# Mutating an antibody Fv against a Rhizobium DUF1902 protein

The surface this antibody covers on the Rhizobium DUF1902 domain-containing protein consists of an acidic helix face, the edge of a strand and the neighboring loops, with hydrophobic side chains among the charges.

Target: MTTIKRYQVEQHTACDGWTNTWTEEEGGETTLQTFSSRAEAMAALTEFLEDLRVAVEAGDMAETYHRADFRVRAVRSRAGVEA

Starting Fv: VH: EVQLVESGGGLIQPGGSLRLSCAASGLTVVPYRDSWVRQAPGKGLEWVSVIRTFGTTFYADSVKGRFTISRDNSKNTLYLQMNSLRAEDTAVYYCARKQTFTDSWGQGTLVTVSS VL: DIQMTQSPSSLSASVGDRVTITCQASQDIDKRLNWYQQKPGKAPKLLIYDTSKLETGVPSRFSGSGSGTDFTFTISSLQPEDIATYYCQQDYATPMTFGQGTRLEIK

A model of the two together, with the target as the first chain:
Amino acid sequence: MTTIKRYQVEQHTACDGWTNTWTEEEGGETTLQTFSSRAEAMAALTEFLEDLRVAVEAGDMAETYHRADFRVRAVRSRAGVEA
Amino acid sequence: EVQLVESGGGLIQPGGSLRLSCAASGLTVVPYRDSWVRQAPGKGLEWVSVIRTFGTTFYADSVKGRFTISRDNSKNTLYLQMNSLRAEDTAVYYCARKQTFTDSWGQGTLVTVSS
Amino acid sequence: DIQMTQSPSSLSASVGDRVTITCQASQDIDKRLNWYQQKPGKAPKLLIYDTSKLETGVPSRFSGSGSGTDFTFTISSLQPEDIATYYCQQDYATPMTFGQGTRLEIK
């Protein structure tokens, strides 16, 4: 069993602290989203926060989170697709 | 990565309506934004509409009030409802999905508006 | 709306030539500029995003530079398969406008 270093976006929640709430979906399977580098995770977080801001400005969403409620952290994950 | 397939194009009279569909498959990751872009025969690309990650929509002035973009996340399908069609709406309509590291386009569906 | 003006509208060049296309925005768009390639009968393909970042799988002969209002797209050594129309697009603000396109042909 091999683990590899990956990165995830975490959101600070009142009940559970820093938690990865991001998911990805393929073929009906839902898994927690992780990234191969810190830069990739940061790029995705930047775009996510931009879209959140746009939604708040448009009145489509109430602002319920601060930007400081998000961070990128390293995690260890199983290498499930290695050859 | 993401594959997109448009459908719903065809020949329609001025003043008519059409609904275009864009079925997405493959890996879907947040954030993502879905767009319609059109190209009149022999002309350049014209941005039509976008629906952003959290559902906020924007439209080109030329279609505002006549076209509606929507997305059914449970079916992973993007729609463009086109009402009050005009001859100048004649174009190939492309759907596109931009995720952080991927930009995917369908092959387009032709809409012809002619009397 | 932000207008995007490409130059030239068309050009013809020989295999191996360095090709340069410019794109000017009517207002400051920071680095929010993309370059697309469209071959006849095909959907557009993203080559460069954020002014200078190559999309996955794009050959290194393609490059981009600029900021603010003035942007440049370069093919360092033109290949026969590069026959296409090239478009710049800003994604700084909606509507996310395209330039009028540059048709590139081989002599």

H: and L: mark the antibody's heavy and light chains, and residues without a prefix belong to the target. Numbering is sequential along each chain. The structures are computed rather than measured, so read every effect on binding as a prediction. Each design is built on and compared with the baseline, the best sequence up to that point.

## Design 1: H:V29S + H:V30F

Should H:V29S + H:V30F be made, recognition of the target is predicted to improve. In CDR-H1, H:F30 keeps the valine's backbone hydrogen bond to Q33 and its contact with F48, and also reaches W22. H:S29 only grazes E24 and Q33, where valine rests against both. A ring suits the aromatic W22/F48 patch and plausibly explains the gain, though the mutations aren't tested separately. Both enter the baseline.

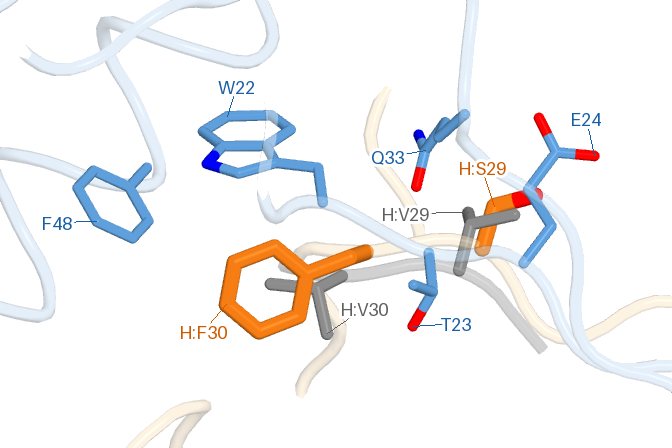
H:V30F and H:V29S near W22, T23, E24, Q33 and F48, with old side chains in gray, new ones in orange and target residues in blue. Each close-up shows one of several predicted models, with close polar atoms joined by dashes; the discussion ignores those that don't recur across predictions.

## Design 2: H:T53R + H:F101L

Given H:T53R + H:F101L, the variant is expected to fall far short of the baseline in binding. It can't be placed reliably on the target, so only the old contacts are available. H:T53 in CDR-H2 hydrogen-bonds to D51, and H:F101 in CDR-H3 lies against E40 and A43. Arginine complements an aspartate's charge but may be too long for the threonine's spot. The pair is dropped.

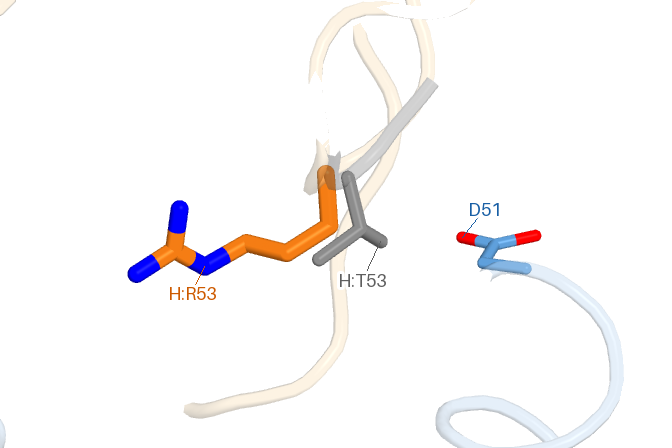
H:T53R beside D51, with the variant superimposed on the earlier design's pose.

## Design 3: H:G26R + H:T100K

With H:G26R + H:T100K, predicted binding weakens. H:R26 forms salt bridges with E24 and E26, where glycine makes little contact, but CDR-H1 slips along the strand: the backbone hydrogen bond to E25 passes from H:T28 to H:L27, which loses its contacts with E24 and E26. In CDR-H3, H:K100 meets F35, abandoning the threonine's seat on A43, A44 and E47 and its hydrogen bond to E47. The new salt bridges apparently don't cover these costs, and neither mutation is kept.

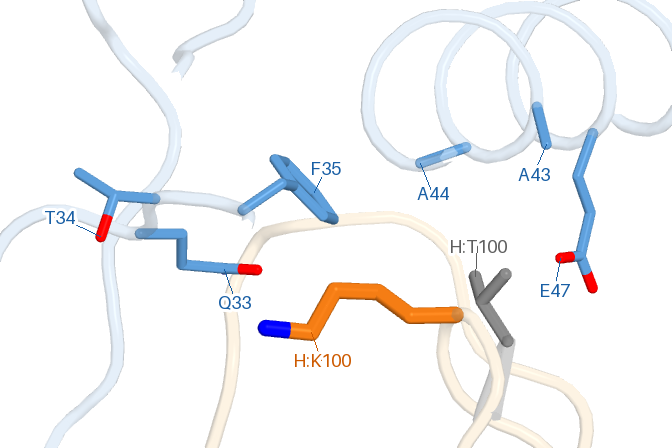
H:T100K shown with Q33, T34, F35, A43, A44 and E47.

## Design 4: H:S29T

Should H:S29T be made, modeled recognition of the target will improve. Both residues only brush E24 and Q33, so the contacts don't explain the gain. Threonine keeps the hydroxyl and adds a branch that might steady the loop, but that is a guess. H:T29 joins the baseline.

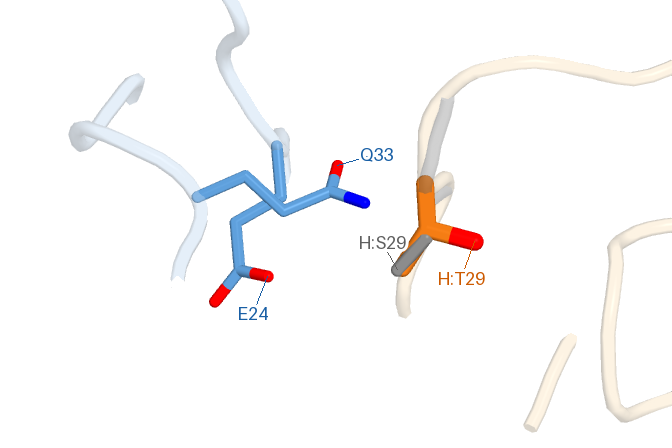
H:S29T next to E24 and Q33.

## Design 5: H:F30N + H:T100A

Given H:F30N + H:T100A, the variant is expected to bind less well than the baseline. H:N30 retains W22 and the backbone hydrogen bond to Q33 but loses F48. H:A100 has no hydroxyl to offer E47 and makes only faint contact with the helix. Both sites lose packing, so either could be responsible. The baseline stands.

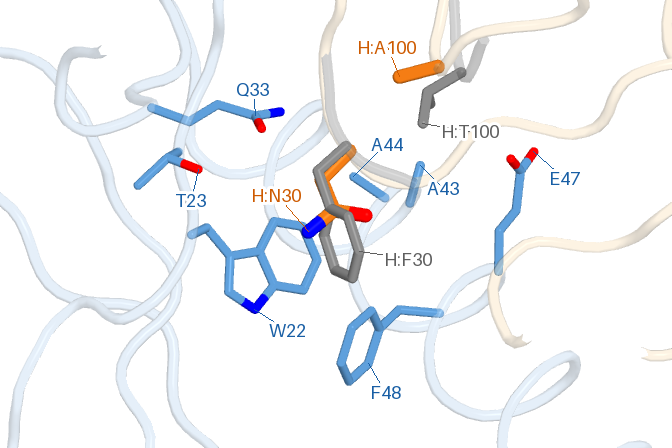
H:F30N and H:T100A among W22, T23, Q33, A43, A44, E47 and F48.

## Design 6: H:G26L

With H:G26L, predicted binding weakens sharply. Leucine gains contact with E26, but the slip from design 3 returns: H:L27 takes over the E25 backbone bond and loses its side-chain contacts, while H:T28 and H:T29 bond to the backbone of T23 and T21. This mutation stands alone, so it is enough to cause the rearrangement. Glycine probably allows a loop shape that larger residues disfavor, and it stays.

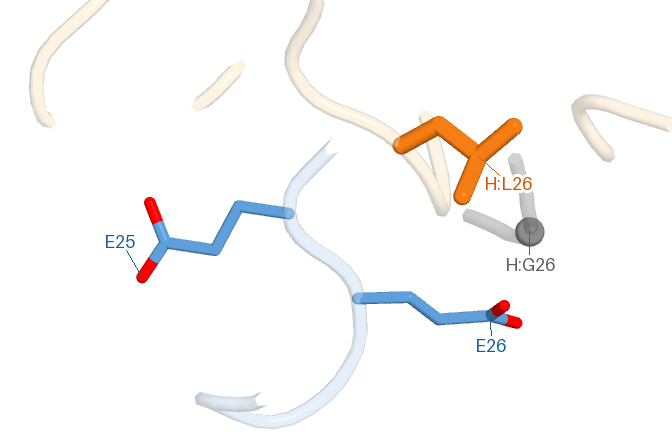
H:G26L near E25 and E26, with the old binder overlaid on the new pose.

## Design 7: H:T56S

Should H:T56S be made, recognition of the target is predicted to stay about the same. Serine preserves this CDR-H2 position's hydrogen bond to D60, in the loop after the helix. The methyl group therefore seems dispensable, but with nothing gained the baseline keeps threonine.

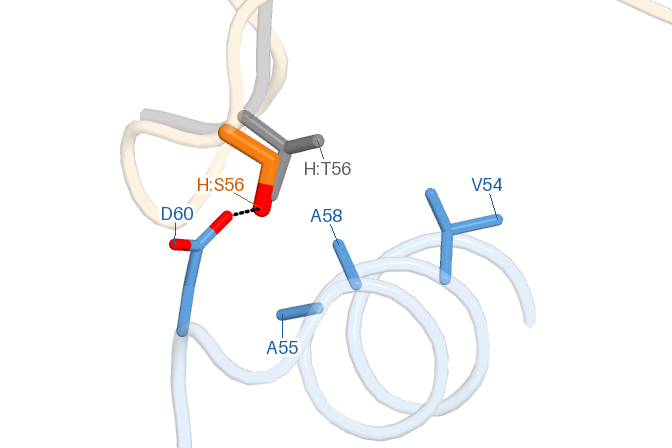
H:T56S with V54, A55, A58 and D60.

## Design 8: H:F54Y

Given H:F54Y, the variant is expected to trail the baseline badly in binding. No dependable pose emerges. H:F54, in CDR-H2, sits in a largely hydrophobic site formed by F48, D51, L52, A55 and M61. Tyrosine adds just a hydroxyl, which presumably lacks either room or a hydrogen-bonding partner there. Phenylalanine is retained.

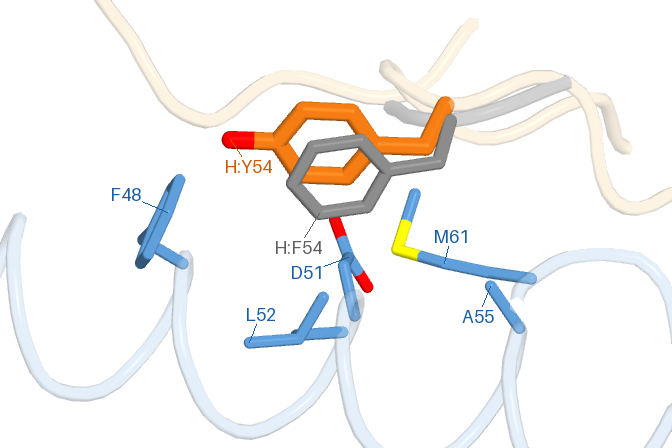
H:F54Y among F48, D51, L52, A55 and M61, with the variant placed on the earlier design's pose.

## Design 9: H:P31W + H:R52H

With H:P31W + H:R52H, computed binding drops steeply. Proline in CDR-H1 nestles among W22, A44, E47 and F48, whereas the much larger tryptophan keeps only E47 and F48. In CDR-H2, H:H52 still lies against D51 and V54 but replaces the salt bridges to E50 and D51 with a hydrogen bond to D51. H:F30 also loses its bond to Q33, and H:K98 its salt bridge to E47. Crowding by tryptophan could explain this wider disturbance, though histidine can't be cleared. Both are discarded.

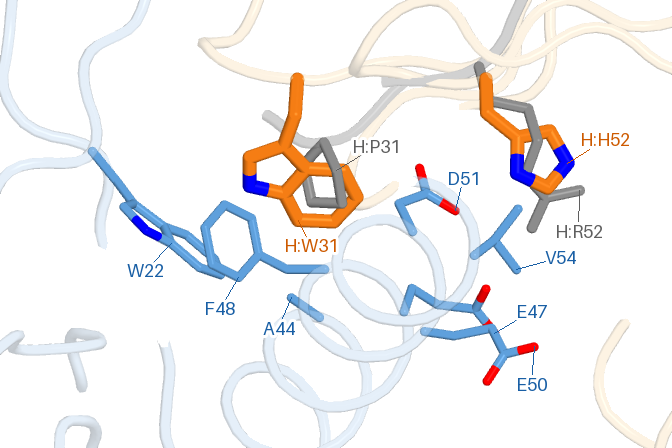
H:P31W and H:R52H with W22, A44, E47, F48, E50, D51 and V54.

## Design 10: H:T29N + H:T100H

Should H:T29N + H:T100H be made, modeled recognition of the target will deteriorate. H:N29 makes fuller contact with E24 and Q33 than threonine does. H:H100, however, leaves A43, A44 and E47 to touch F35 and hydrogen-bond to Q33. As with lysine, the larger residue seems not to fit the threonine's place on the helix, although the asparagine may share the blame. The baseline is unchanged.

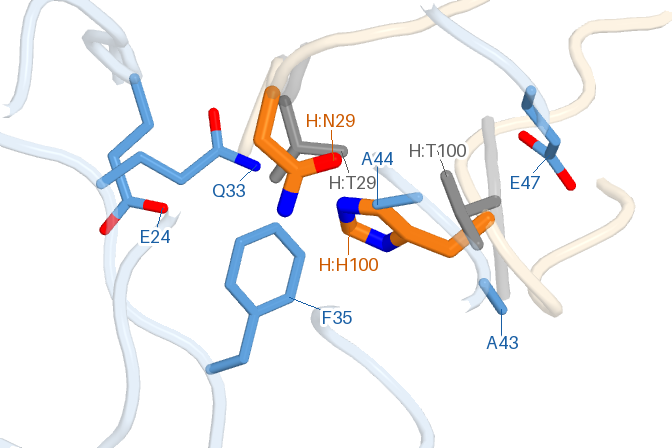
H:T100H and H:T29N with E24, Q33, F35, A43, A44 and E47.

## Design 11: H:G26T + H:F30Y

Given H:G26T + H:F30Y, the variant is expected to fall well below the baseline in binding. H:T26 contacts E24 and E26, and once again the E25 backbone bond shifts to H:L27. H:Y30 stays on W22 and hydrogen-bonds to Q33 but loses F48. Because replacing the glycine is damaging by itself in design 6, this says little about tyrosine alone. Neither is carried forward.

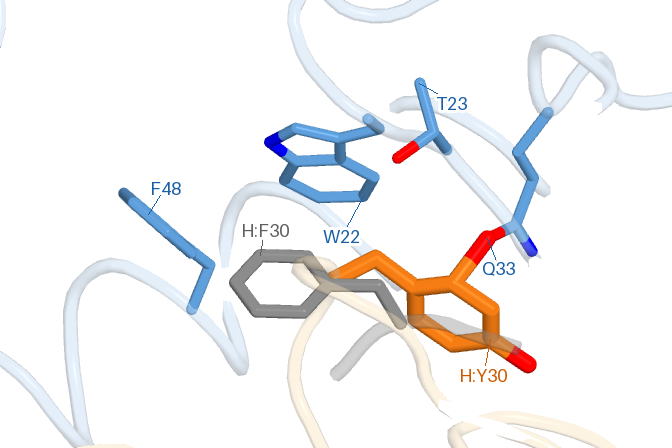
H:F30Y near W22, T23, Q33 and F48.

## Design 12: H:R52Y + H:F101L

With H:R52Y + H:F101L, predicted binding improves. H:Y52 gives up the salt bridges to E50 and D51 but still lies against D51 and V54. H:L101 keeps E40 and loses A43, while H:T29 gains contact with Q33 and H:T56 with V54. Since H:R33 and L:R32 already pair with the acids here, a flat ring may serve better than another positive charge.

Neither mutation can claim the credit alone, but the leucine's presence points to H:T53R as the likelier problem in design 2. Both go into the baseline.

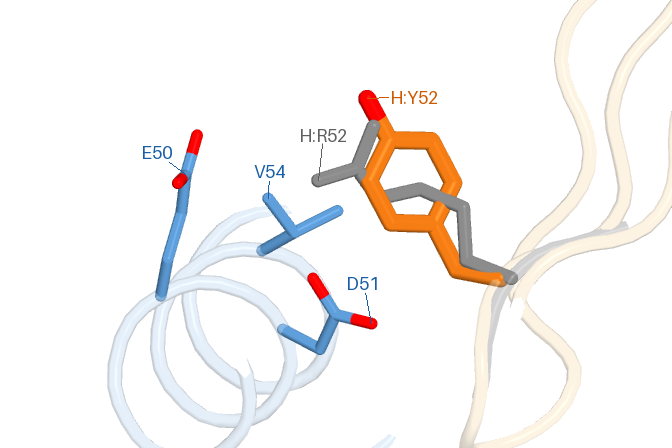
H:R52Y beside E50, D51 and V54.

## Design 13: H:F30V + H:T100A

Should H:F30V + H:T100A be made, recognition of the target is predicted to deteriorate severely. H:V30 touches W22 but loses both F48 and the backbone bond to Q33. H:A100 leaves the helix and its E47 hydrogen bond, ending up in weak contact with Q33 and F35. As in design 5, shrinking both side chains appears to loosen the grip, with each one's share unknown. The baseline holds.

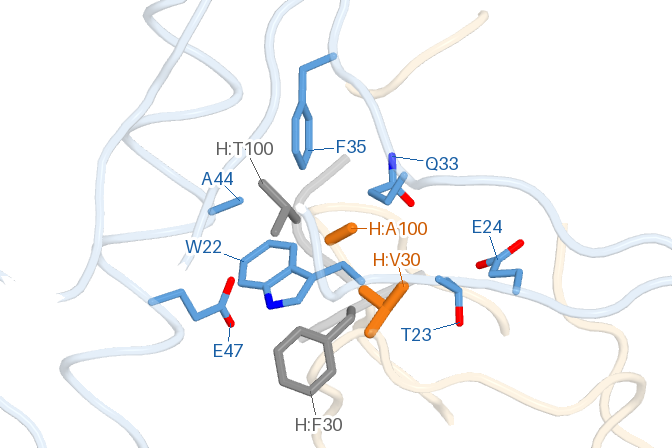
H:F30V and H:T100A with W22, T23, E24, Q33, F35, A44 and E47.

## Design 14: H:G26N + H:T53G

Given H:G26N + H:T53G, the variant is expected to bind far less well than the baseline. H:N26 hydrogen-bonds to E24 and touches E26, but the familiar CDR-H1 slip follows. H:G53 loses the threonine's packing and hydrogen bond with D51 and finds no lasting replacement. The overall pose shifts, plausibly because both loops are disturbed at once. The pair is set aside.

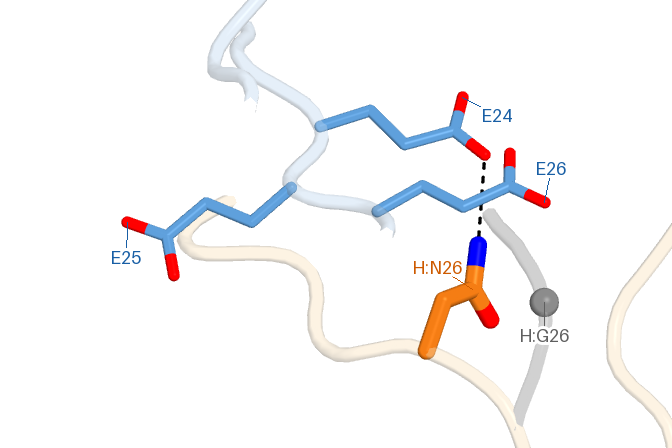
H:G26N near E24, E25 and E26, with the old binder superimposed on the new pose.

## Design 15: H:F54L + H:F58L

With H:F54L + H:F58L, modeled binding weakens. H:L54 keeps F48, D51 and L52 but no longer reaches M61, and H:L58, also in CDR-H2, mostly loses contact with V54. H:T53 loses its hold on D51 as well. Leucine preserves the hydrophobic character but probably fills these sites less fully, so both phenylalanines remain.

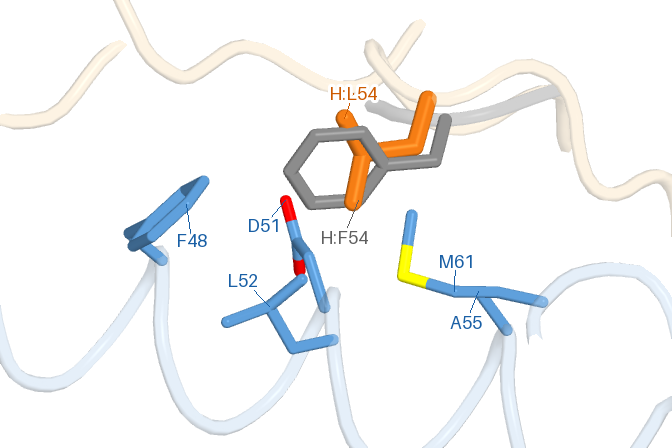
H:F54L among F48, D51, L52, A55 and M61.

## Design 16: H:R33L + H:Y52F

Should H:R33L + H:Y52F be made, predicted recognition of the target will deteriorate greatly. The complex can't be modeled with confidence. In the baseline, H:R33 in CDR-H1 forms salt bridges with E50 and D51, while H:Y52 rests on D51 and V54. The mutations remove a charge and a hydroxyl beside these acids. The lost arginine is the likelier cause, though it isn't isolated. Neither is adopted.

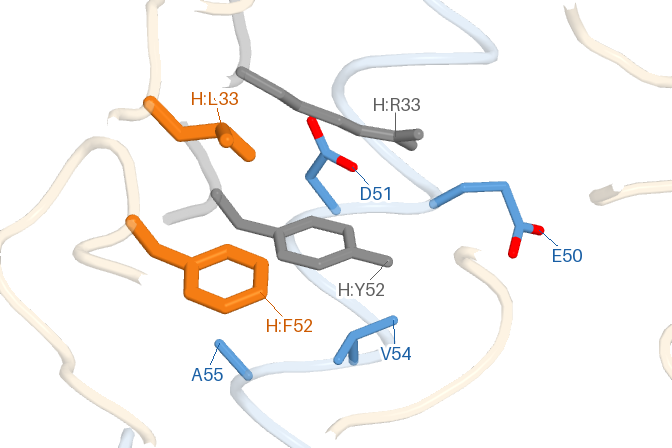
H:Y52F and H:R33L with E50, D51, V54 and A55.

## Design 17: H:F54E

Given H:F54E, the variant is expected to lag far behind the baseline in binding. It has no trustworthy pose. Glutamate would put a negative charge next to D51, where the ring contacts F48, L52 and M61. Together with the tyrosine result, this suggests a site that resists polar groups. H:F54 stays.

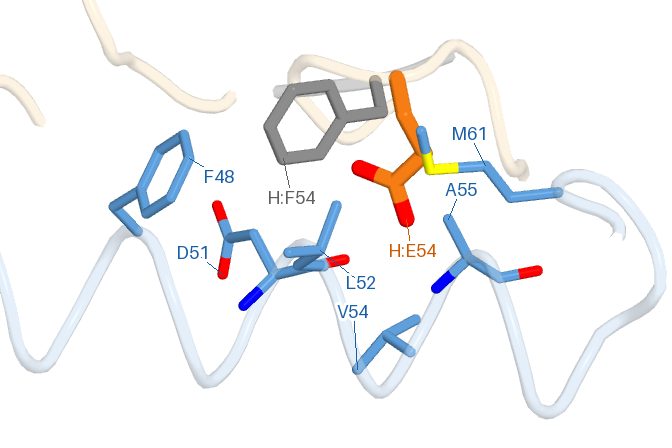
H:F54E with F48, D51, L52, V54, A55 and M61, the variant overlaid on the earlier design's pose.

## The final design and what the target wants

The best overall is design 12, which differs from the start by H:V29T + H:V30F + H:R52Y + H:F101L. It is predicted to bind much better than the starting Fv, and its interface is modeled with confidence.

Final Fv: VH: EVQLVESGGGLIQPGGSLRLSCAASGLTTFPYRDSWVRQAPGKGLEWVSVIYTFGTTFYADSVKGRFTISRDNSKNTLYLQMNSLRAEDTAVYYCARKQTLTDSWGQGTLVTVSS VL: DIQMTQSPSSLSASVGDRVTITCQASQDIDKRLNWYQQKPGKAPKLLIYDTSKLETGVPSRFSGSGSGTDFTFTISSLQPEDIATYYCQQDYATPMTFGQGTRLEIK

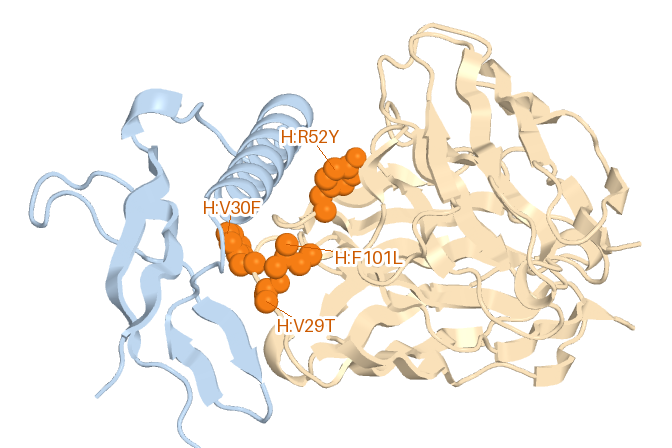
The whole final complex, with the target in pale blue, the binder in pale orange and side chains that differ from the start as orange spheres.

The predictions favor nonpolar rings on the target's hydrophobic patches: H:F30 against W22 and F48, with compact H:P31 beside it, and H:F54 against F48, L52 and M61. H:Y52 and H:F58 cover V54.

For the acids, they favor keeping the salt bridges from H:R33 to E50 and D51, L:R32 to E50 and H:K98 to E47, along with small hydroxyl side chains: H:T53 at D51, H:T100 at E47, and threonine or serine at H:56 for D60. At the strand, they prefer threonine over serine at H:29, and glycine at H:26, which appears to keep H:T28 paired with E25.

Going by the models, avoid a side chain at H:26 or a polar group at H:54, and be wary of bulk at H:31, H:53 and H:100, where the evidence comes from paired mutations. Extra positive charge is no shortcut on this acidic surface, since fit seems to matter more than the number of salt bridges.